The target is an aminopeptidase from Gammaproteobacteria.

Target sequence: MGVSQPAKFGEDWSDERVRGYLDRQPPAGDNADFHVLYTAYKHMRADDFARFLGYFLEAGRDIEARNADGQRLRDVIASHPQSAAFVQLLDDTAA

Starting nanobody, numbered sequentially rather than by an antibody scheme: EVQLVESGGGVVQPGGSLRLSCVASRIDFSRNFFAWYRQTPGNQRDWLATITKSGLTFYADSVKGRFTVSRDNAKNTVYLQMNSLRPEDTALYYCRDIFDLYWGQGTLVTVSS

Computed backbone of the complex, before any changes:
Amino acid sequence: MGVSQPAKFGEDWSDERVRGYLDRQPPAGDNADFHVLYTAYKHMRADDFARFLGYFLEAGRDIEARNADGQRLRDVIASHPQSAAFVQLLDDTAA
Amino acid sequence: EVQLVESGGGVVQPGGSLRLSCVASRIDFSRNFFAWYRQTPGNQRDWLATITKSGLTFYADSVKGRFTVSRDNAKNTVYLQMNSLRPEDTALYYCRDIFDLYWGQGTLVTVSS
């Protein structure tokens, strides 16, 4: 670890850093909203993802966005270890 | 437009507790997520906690273990229970639904001896 850890695991991200994930550009041909959701999932703890998802929805983005294989983020991560909080959050938001 | 009214702020000594309330109107309260934020002069508003429509809760590290967000759908009210308060918790506290750009007046919490 080259970088000092915060006093608690996962020192709070700035709002600017969290909101910045909305600007991630997908590879050509990929759904932009899916890409943004997946990128946020890969880099955030569930608490930060919950805040991010609020901004994602505030911006009118599509939580049901699908990748090239027809999968929503919820579908992709359902079998991932440590994904339960994210899945519950996605299910709660989509309903 | 959504209307959110925060209350319950006050002056408290370090180590003390306060319970904030946020009453919502003009919204389908039971289907919405709510969040608490706080702001000190000259700084951006800091996110503290989110509660989903089903009651899942998420917290900033700075308040995890000390603050608890909850909701009462029958009263269209979101709560923030603040325990073990510290001087750095002194701020103006806001609640917000996640779909709304509106910020109310907030409720002031002062933690000092």

All structures and binding outcomes described here are computational estimates, and none has been measured.

The first variant changed K to Y at position 53 and S to I at position 54, both in the binder's CDR2 loop. The predicted effect was strongly negative, and the starting design remained the baseline. K53 had hydrogen-bonded to the backbone of target D92 and A95, while S54 had hydrogen-bonded to D92. Isoleucine has no hydroxyl to continue that bond, but the variant could not be placed reliably, and neither mutation could be blamed alone.

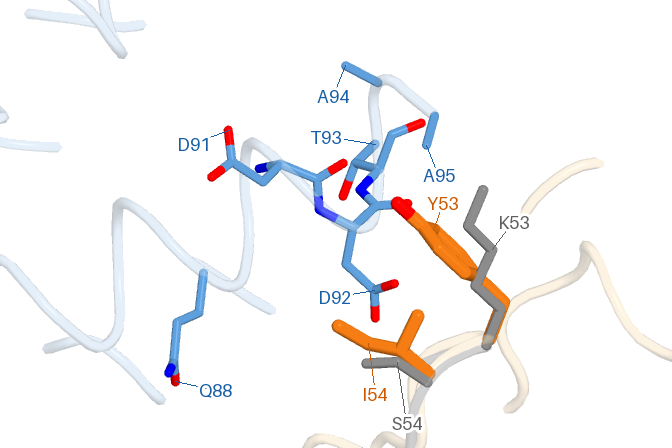
K to Y at position 53 and S to I at position 54, overlaid on the baseline pose near target D92 and A95, with old side chains gray, new ones orange and target residues blue. Only one of the repeated predictions is pictured each time, with dashes for its possible hydrogen bonds; the text counts only contacts that most of the models share.

Changing S to D at position 54 together with F to W at position 58 was predicted to weaken binding greatly. In the baseline, F58 of CDR2 lay against target A46, D47, A50 and L89. No dependable arrangement emerged for the variant. Tryptophan may have been too bulky for that patch, and aspartate may have been repelled by target D92.

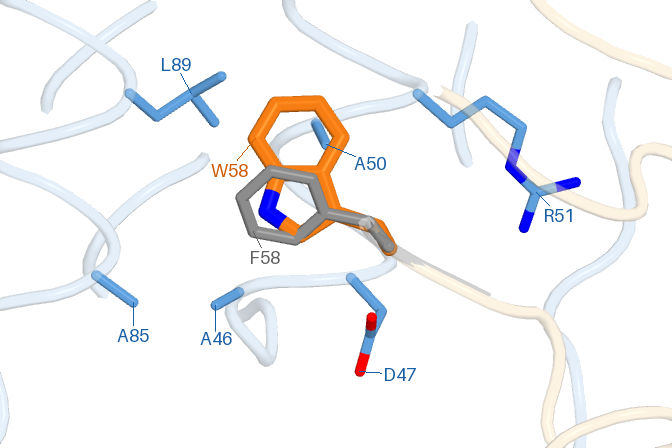
F to W at position 58, overlaid on the baseline pose near target A46, D47, A50 and L89.

The mutation Y to R at position 59, in CDR2, left predicted binding about the same and was not kept. Both residues hydrogen-bonded to target D47 through their own backbone. A main-chain contact can survive a very different side chain, which probably explains the tolerance.

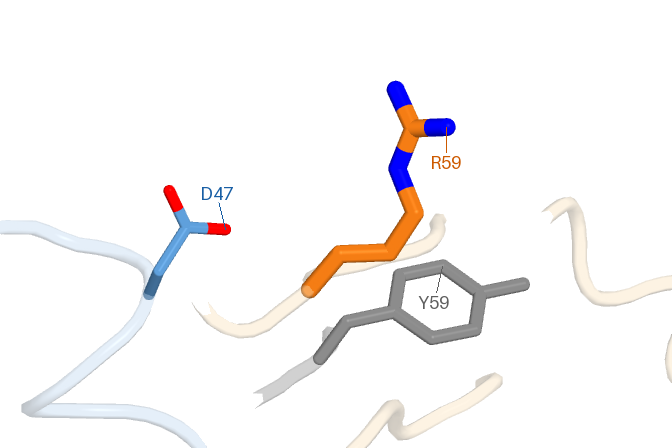
Y to R at position 59, beside target D47.

Next came S to H at position 54 with R to T at position 96, in CDR3. The pair had a large negative predicted effect. It removed the serine that bonded to target D92 and the arginine that formed a salt bridge with target E58. Threonine is short and uncharged, so it could not supply that bridge, although the modelled complex was too uncertain to show what either new residue did.

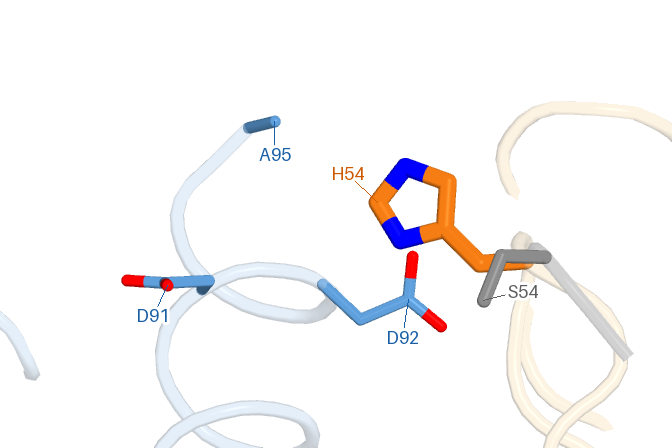
S to H at position 54, overlaid on the baseline pose near target D91, D92 and A95.

A variant combining T to L at position 52 and F to Y at position 58, both in CDR2, was predicted to weaken binding sharply. T52 had rested against target D92 and hydrogen-bonded to it. Leucine gave up that hydroxyl, while tyrosine added one to a ring that had faced a largely nonpolar patch. Either could have been costly, but there was no trustworthy pose to examine.

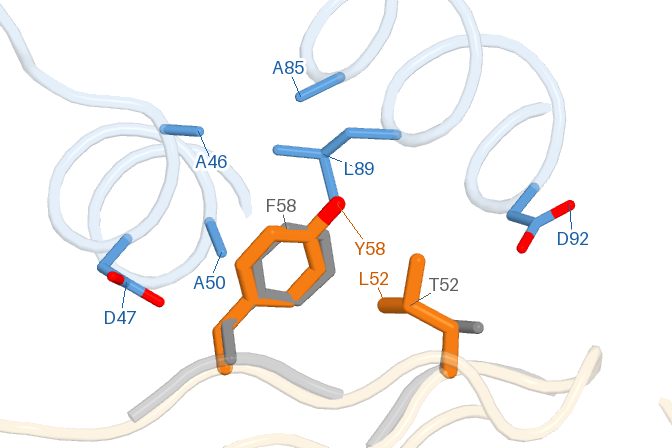
T to L at position 52 and F to Y at position 58, with target A46, A50, L89 and D92.

For K to P at position 53, the predicted effect was strongly negative. The lysine had contacted target D92 and A95, whereas the proline variant found no convincing position on the target. Proline restricts the backbone and lacks an amide hydrogen, so it may have distorted the turn that presents the binder's T52 and S54 to the target.

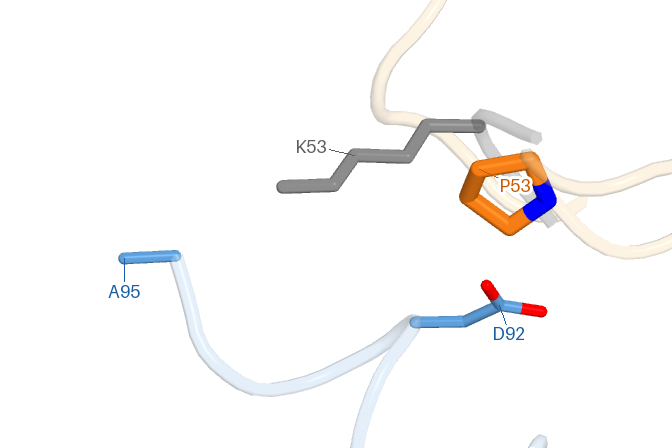
K to P at position 53, near target D92 and A95.

Further along CDR2, T to P at position 57 was predicted to strengthen binding, and this variant became the baseline. Neither residue made a lasting contact with the target, and binder K53 lost its hydrogen bond to the backbone of target D92. The contacts therefore did not explain the gain. One possibility is that proline steadied the backbone between the binder's L56 and F58, which did touch the target.

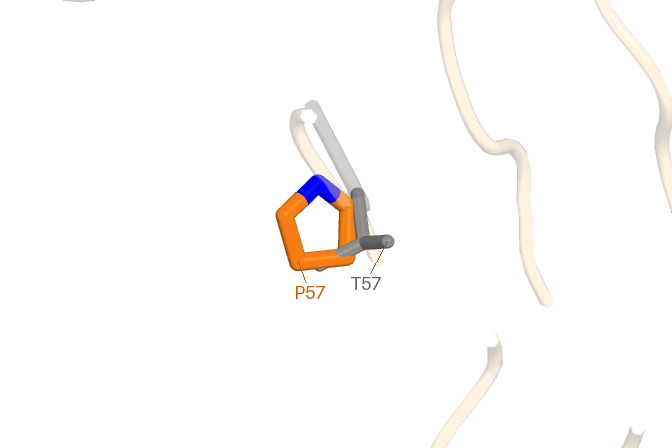
T to P at position 57, with no target residue near enough to be drawn.

On the baseline carrying P57, S to R at position 54 and F to Y at position 58 were together predicted to weaken binding severely. The variant gave no reliable complex. Arginine might seem a natural partner for target D92, but its long side chain may not fit where a small serine made the bond. The accompanying tyrosine prevented a firm conclusion about either position.

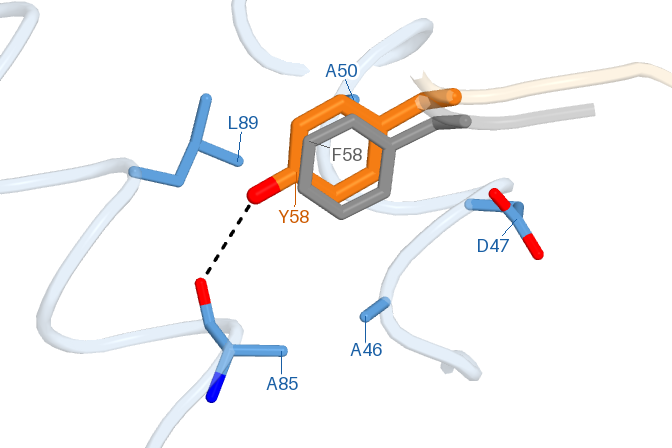
F to Y at position 58, among target A46, D47, A50, A85 and L89.

The mutation L to Q at position 56, in CDR2, had a negative predicted effect. Leucine had packed against target Q88. Glutamine retained that contact and added a hydrogen bond to the backbone of target A85. An extra bond need not be a net gain, since a polar group must give up water to form it, and that cost may have outweighed the benefit here.

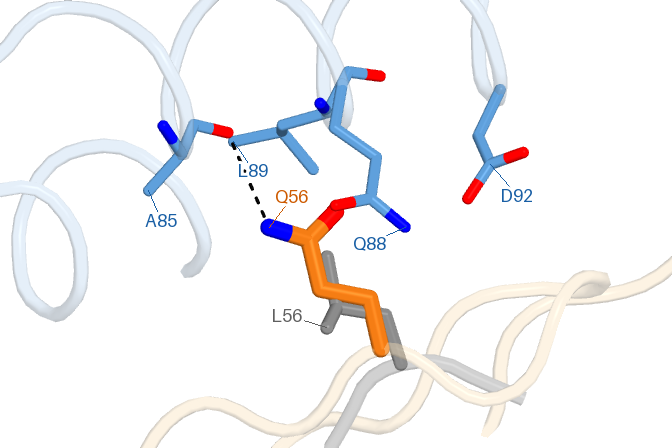
L to Q at position 56, with target A85, Q88, L89 and D92.

In CDR3, L to N at position 101 was predicted to weaken binding. Leucine had leaned on target E58, which asparagine only grazed, and the hydrogen bond from binder framework residue Y37 to target Y55 disappeared. The smaller, polar side chain probably offered less surface for packing against this helix.

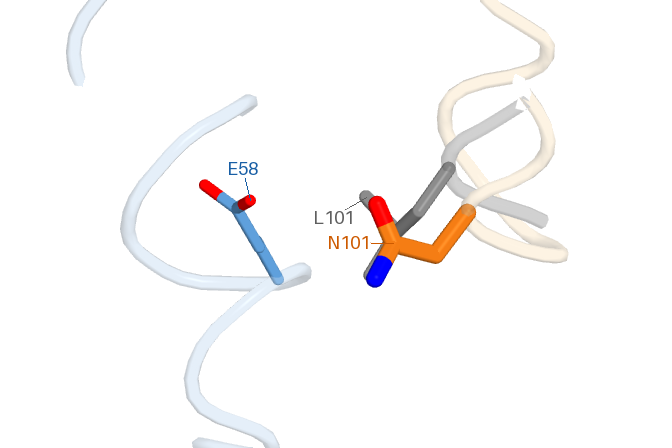
L to N at position 101, next to target E58.

Two CDR3 mutations followed, I to F at position 98 and F to L at position 99. Their predicted effect was positive, and both entered the baseline. In the previous baseline I98 had only brushed target G54, whereas F98 packed against it. Glycine leaves an open spot on a helix, which an aromatic ring can plausibly cover. Meanwhile, L99 gave up the contacts F99 had made with target L57 and T93.

Elsewhere, binder F33 traded contact with target D92 for L57, and binder R96 gained packing against target E58. Hydrogen bonds were lost from binder Y37 to target Y55 and from the backbone of binder D61 to target D12. With so much rearranged, the gain could be assigned only to the pair.

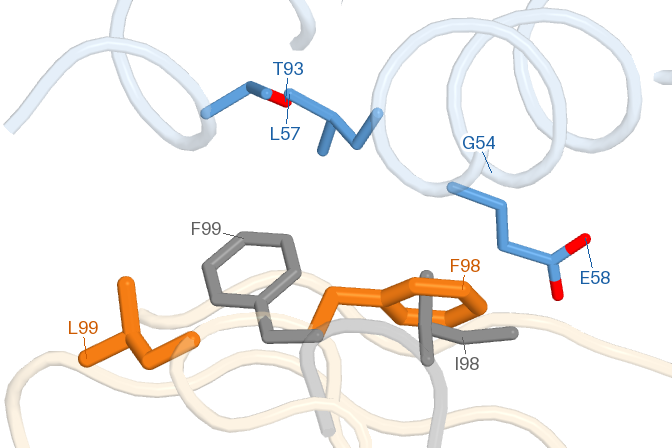
I to F at position 98 and F to L at position 99, with target G54, L57, E58 and T93.

In CDR1, F to T at position 33 had an essentially neutral predicted effect, so the baseline stood. The ring's packing against target L57 and T93 gave way to a hydrogen bond with the backbone of target D92. Binder F98 picked up L57 and T93, and binder F58 reached target A85, while binder R96 and L101 stopped packing against target E58. The gains and losses apparently cancelled.

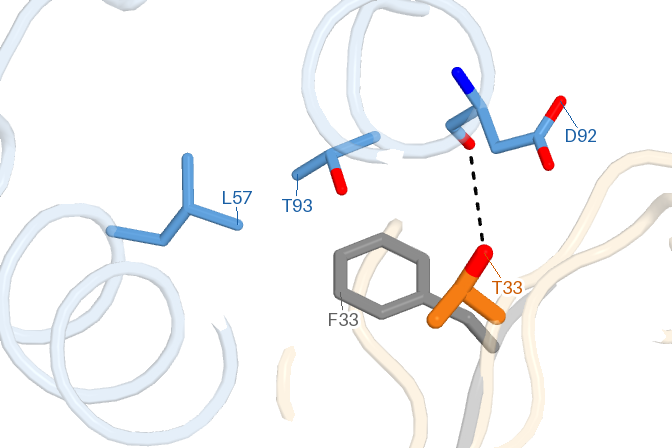
F to T at position 33, near target L57, D92 and T93.

Changing F to S at position 98 was predicted to weaken binding greatly. Phenylalanine had covered target G54, but serine held no consistent contact, and binder R96 lost its packing against target E58. Because this mutation came alone, it gave direct support to the idea that a large side chain mattered at position 98.

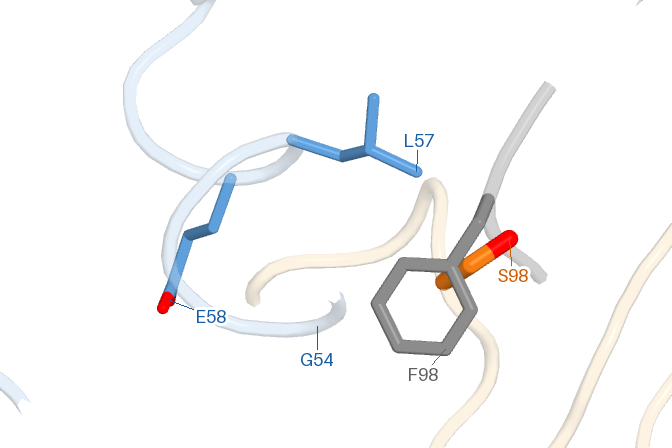
F to S at position 98, with target G54, L57 and E58.

When S to D at position 54 was tried by itself, the predicted effect was negative. Aspartate still touched target D92, but the serine's hydrogen bond was replaced by two negative charges lying close together. Packing between binder R96 and target E58 was also lost. Exchanging a hydrogen-bond donor for a repelling charge was the likeliest cause.

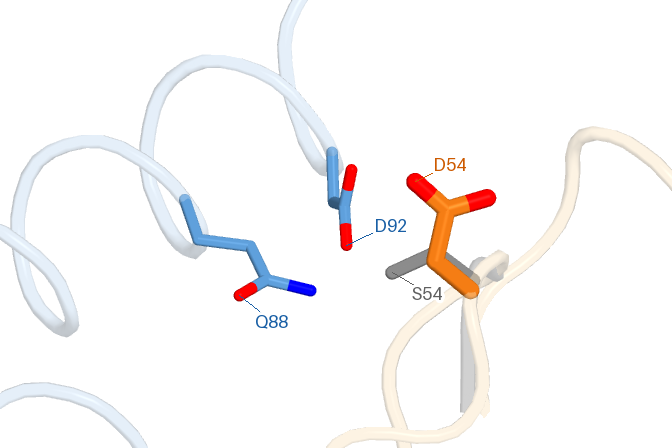
S to D at position 54, beside target Q88 and D92.

The mutation F to N at position 33 was predicted to strengthen binding and was carried into the baseline. In place of the ring's packing against target L57 and T93, asparagine hydrogen-bonded to T93. Binder F98 and L101 both gained contact with target L57, while binder R96 and L101 lost packing against target E58. Threonine had also made this position small and polar without a net gain, so the benefit may have come from asparagine's particular bond and the accompanying CDR3 arrangement.

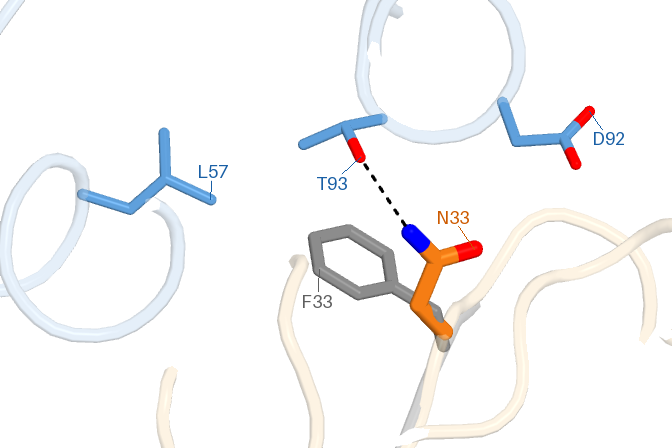
F to N at position 33, near target L57, D92 and T93.

With N33 in place, L to I at position 101 had a negative predicted effect. Leucine had packed against target L57, whereas isoleucine merely skimmed target E58. New contacts from binder F98 to target L53 and from binder L99 to target L57 evidently did not compensate. The two side chains are equal in size, which suggests that the position of the branch mattered.

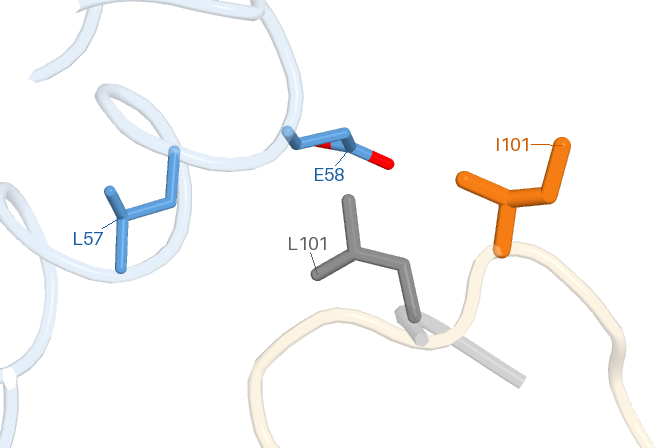
L to I at position 101, with target L57 and E58.

Combining K to S at position 53 with F to L at position 98 was predicted to weaken binding by a wide margin. K53 had lain against target D92, which serine scarcely reached. F98 had spanned target G54, L57 and T93, but leucine kept only a faint contact with L57. Both smaller residues lost packing, and their shares of the outcome could not be separated.

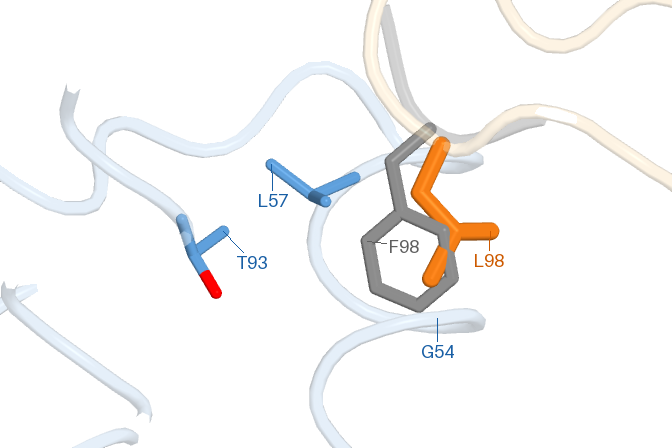
F to L at position 98, facing target G54, L57 and T93.

For F to L at position 58 together with F to H at position 98, the predicted effect was negative. L58 retained the same target partners, A46, D47, A50 and L89, while H98 kept target L57 but lost G54 and T93. Binder W47 gained contact with target A50, and binder S54 bonded to target Q88. The reduced coverage by histidine was a plausible cause, though a cost from leucine could not be excluded.

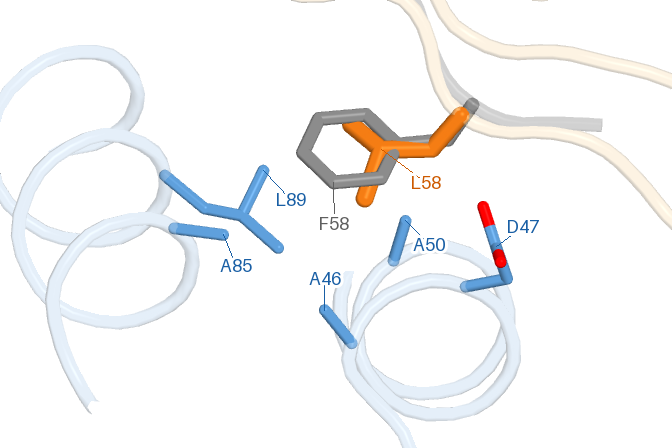
F to L at position 58, among target A46, D47, A50, A85 and L89.

Changing R to L at position 96 was predicted to weaken binding. Arginine had formed a salt bridge with target E58, and leucine made no persistent contact in its place. With no other contact changes seen, the result suggested that arginine's reach and positive charge were useful here.

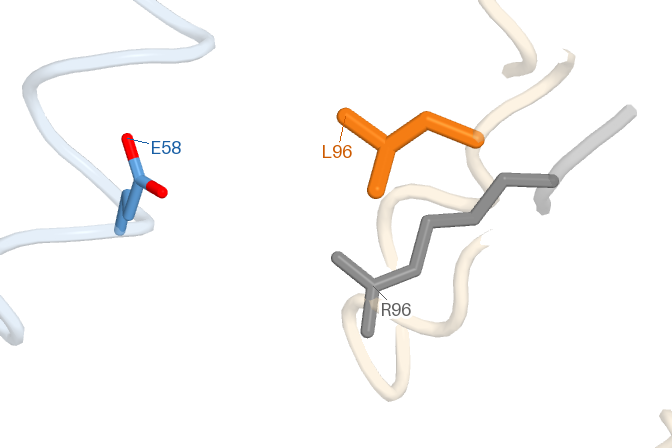
R to L at position 96, near target E58.

The best design overall carried F to N at position 33, T to P at position 57, I to F at position 98 and F to L at position 99. Together these mutations were predicted to strengthen binding greatly over the start, and the interface was modelled with confidence.

Final sequence: EVQLVESGGGVVQPGGSLRLSCVASRIDFSRNNFAWYRQTPGNQRDWLATITKSGLPFYADSVKGRFTVSRDNAKNTVYLQMNSLRPEDTALYYCRDFLDLYWGQGTLVTVSS

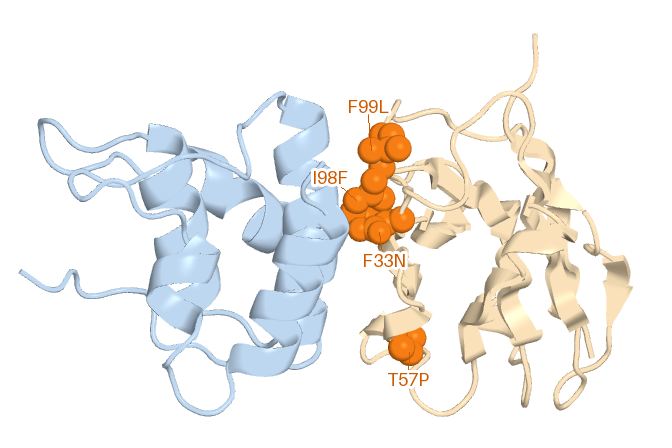
The whole final complex, with the target pale blue, the binder pale orange and the side chains that differ from the start as orange spheres.

Against this largely helical site, the predictions favored small hydrogen-bond donors around target D92 and T93. Binder T52 and S54 supplied hydroxyls to D92, with K53 packed alongside, and binder N33 supplied an amide to T93. They also favored a large aromatic ring at binder position 98 to cover target G54, L57 and T93, leucine at 101 against target L57, and arginine at 96 to pair with target E58.

Elsewhere, the favored design kept binder L56 against target Q88 and binder F58 on the patch formed by target A46, D47, A50 and L89, with proline between them at 57. Position 59 bonded through its backbone and tolerated arginine. In the binder's framework, W47 lay against target D47 and R51, while D61 and K64 formed salt bridges with target R45 and D47, respectively, although these three positions were never varied.

The predictions disfavored a negative charge at binder position 54, proline at 53, glutamine at 56, leucine at 96, serine at 98, and asparagine or isoleucine at 101. Bulky residues at 54 and replacements at 52 or 58 also fared poorly, but only in paired mutations, so those cautions are less certain.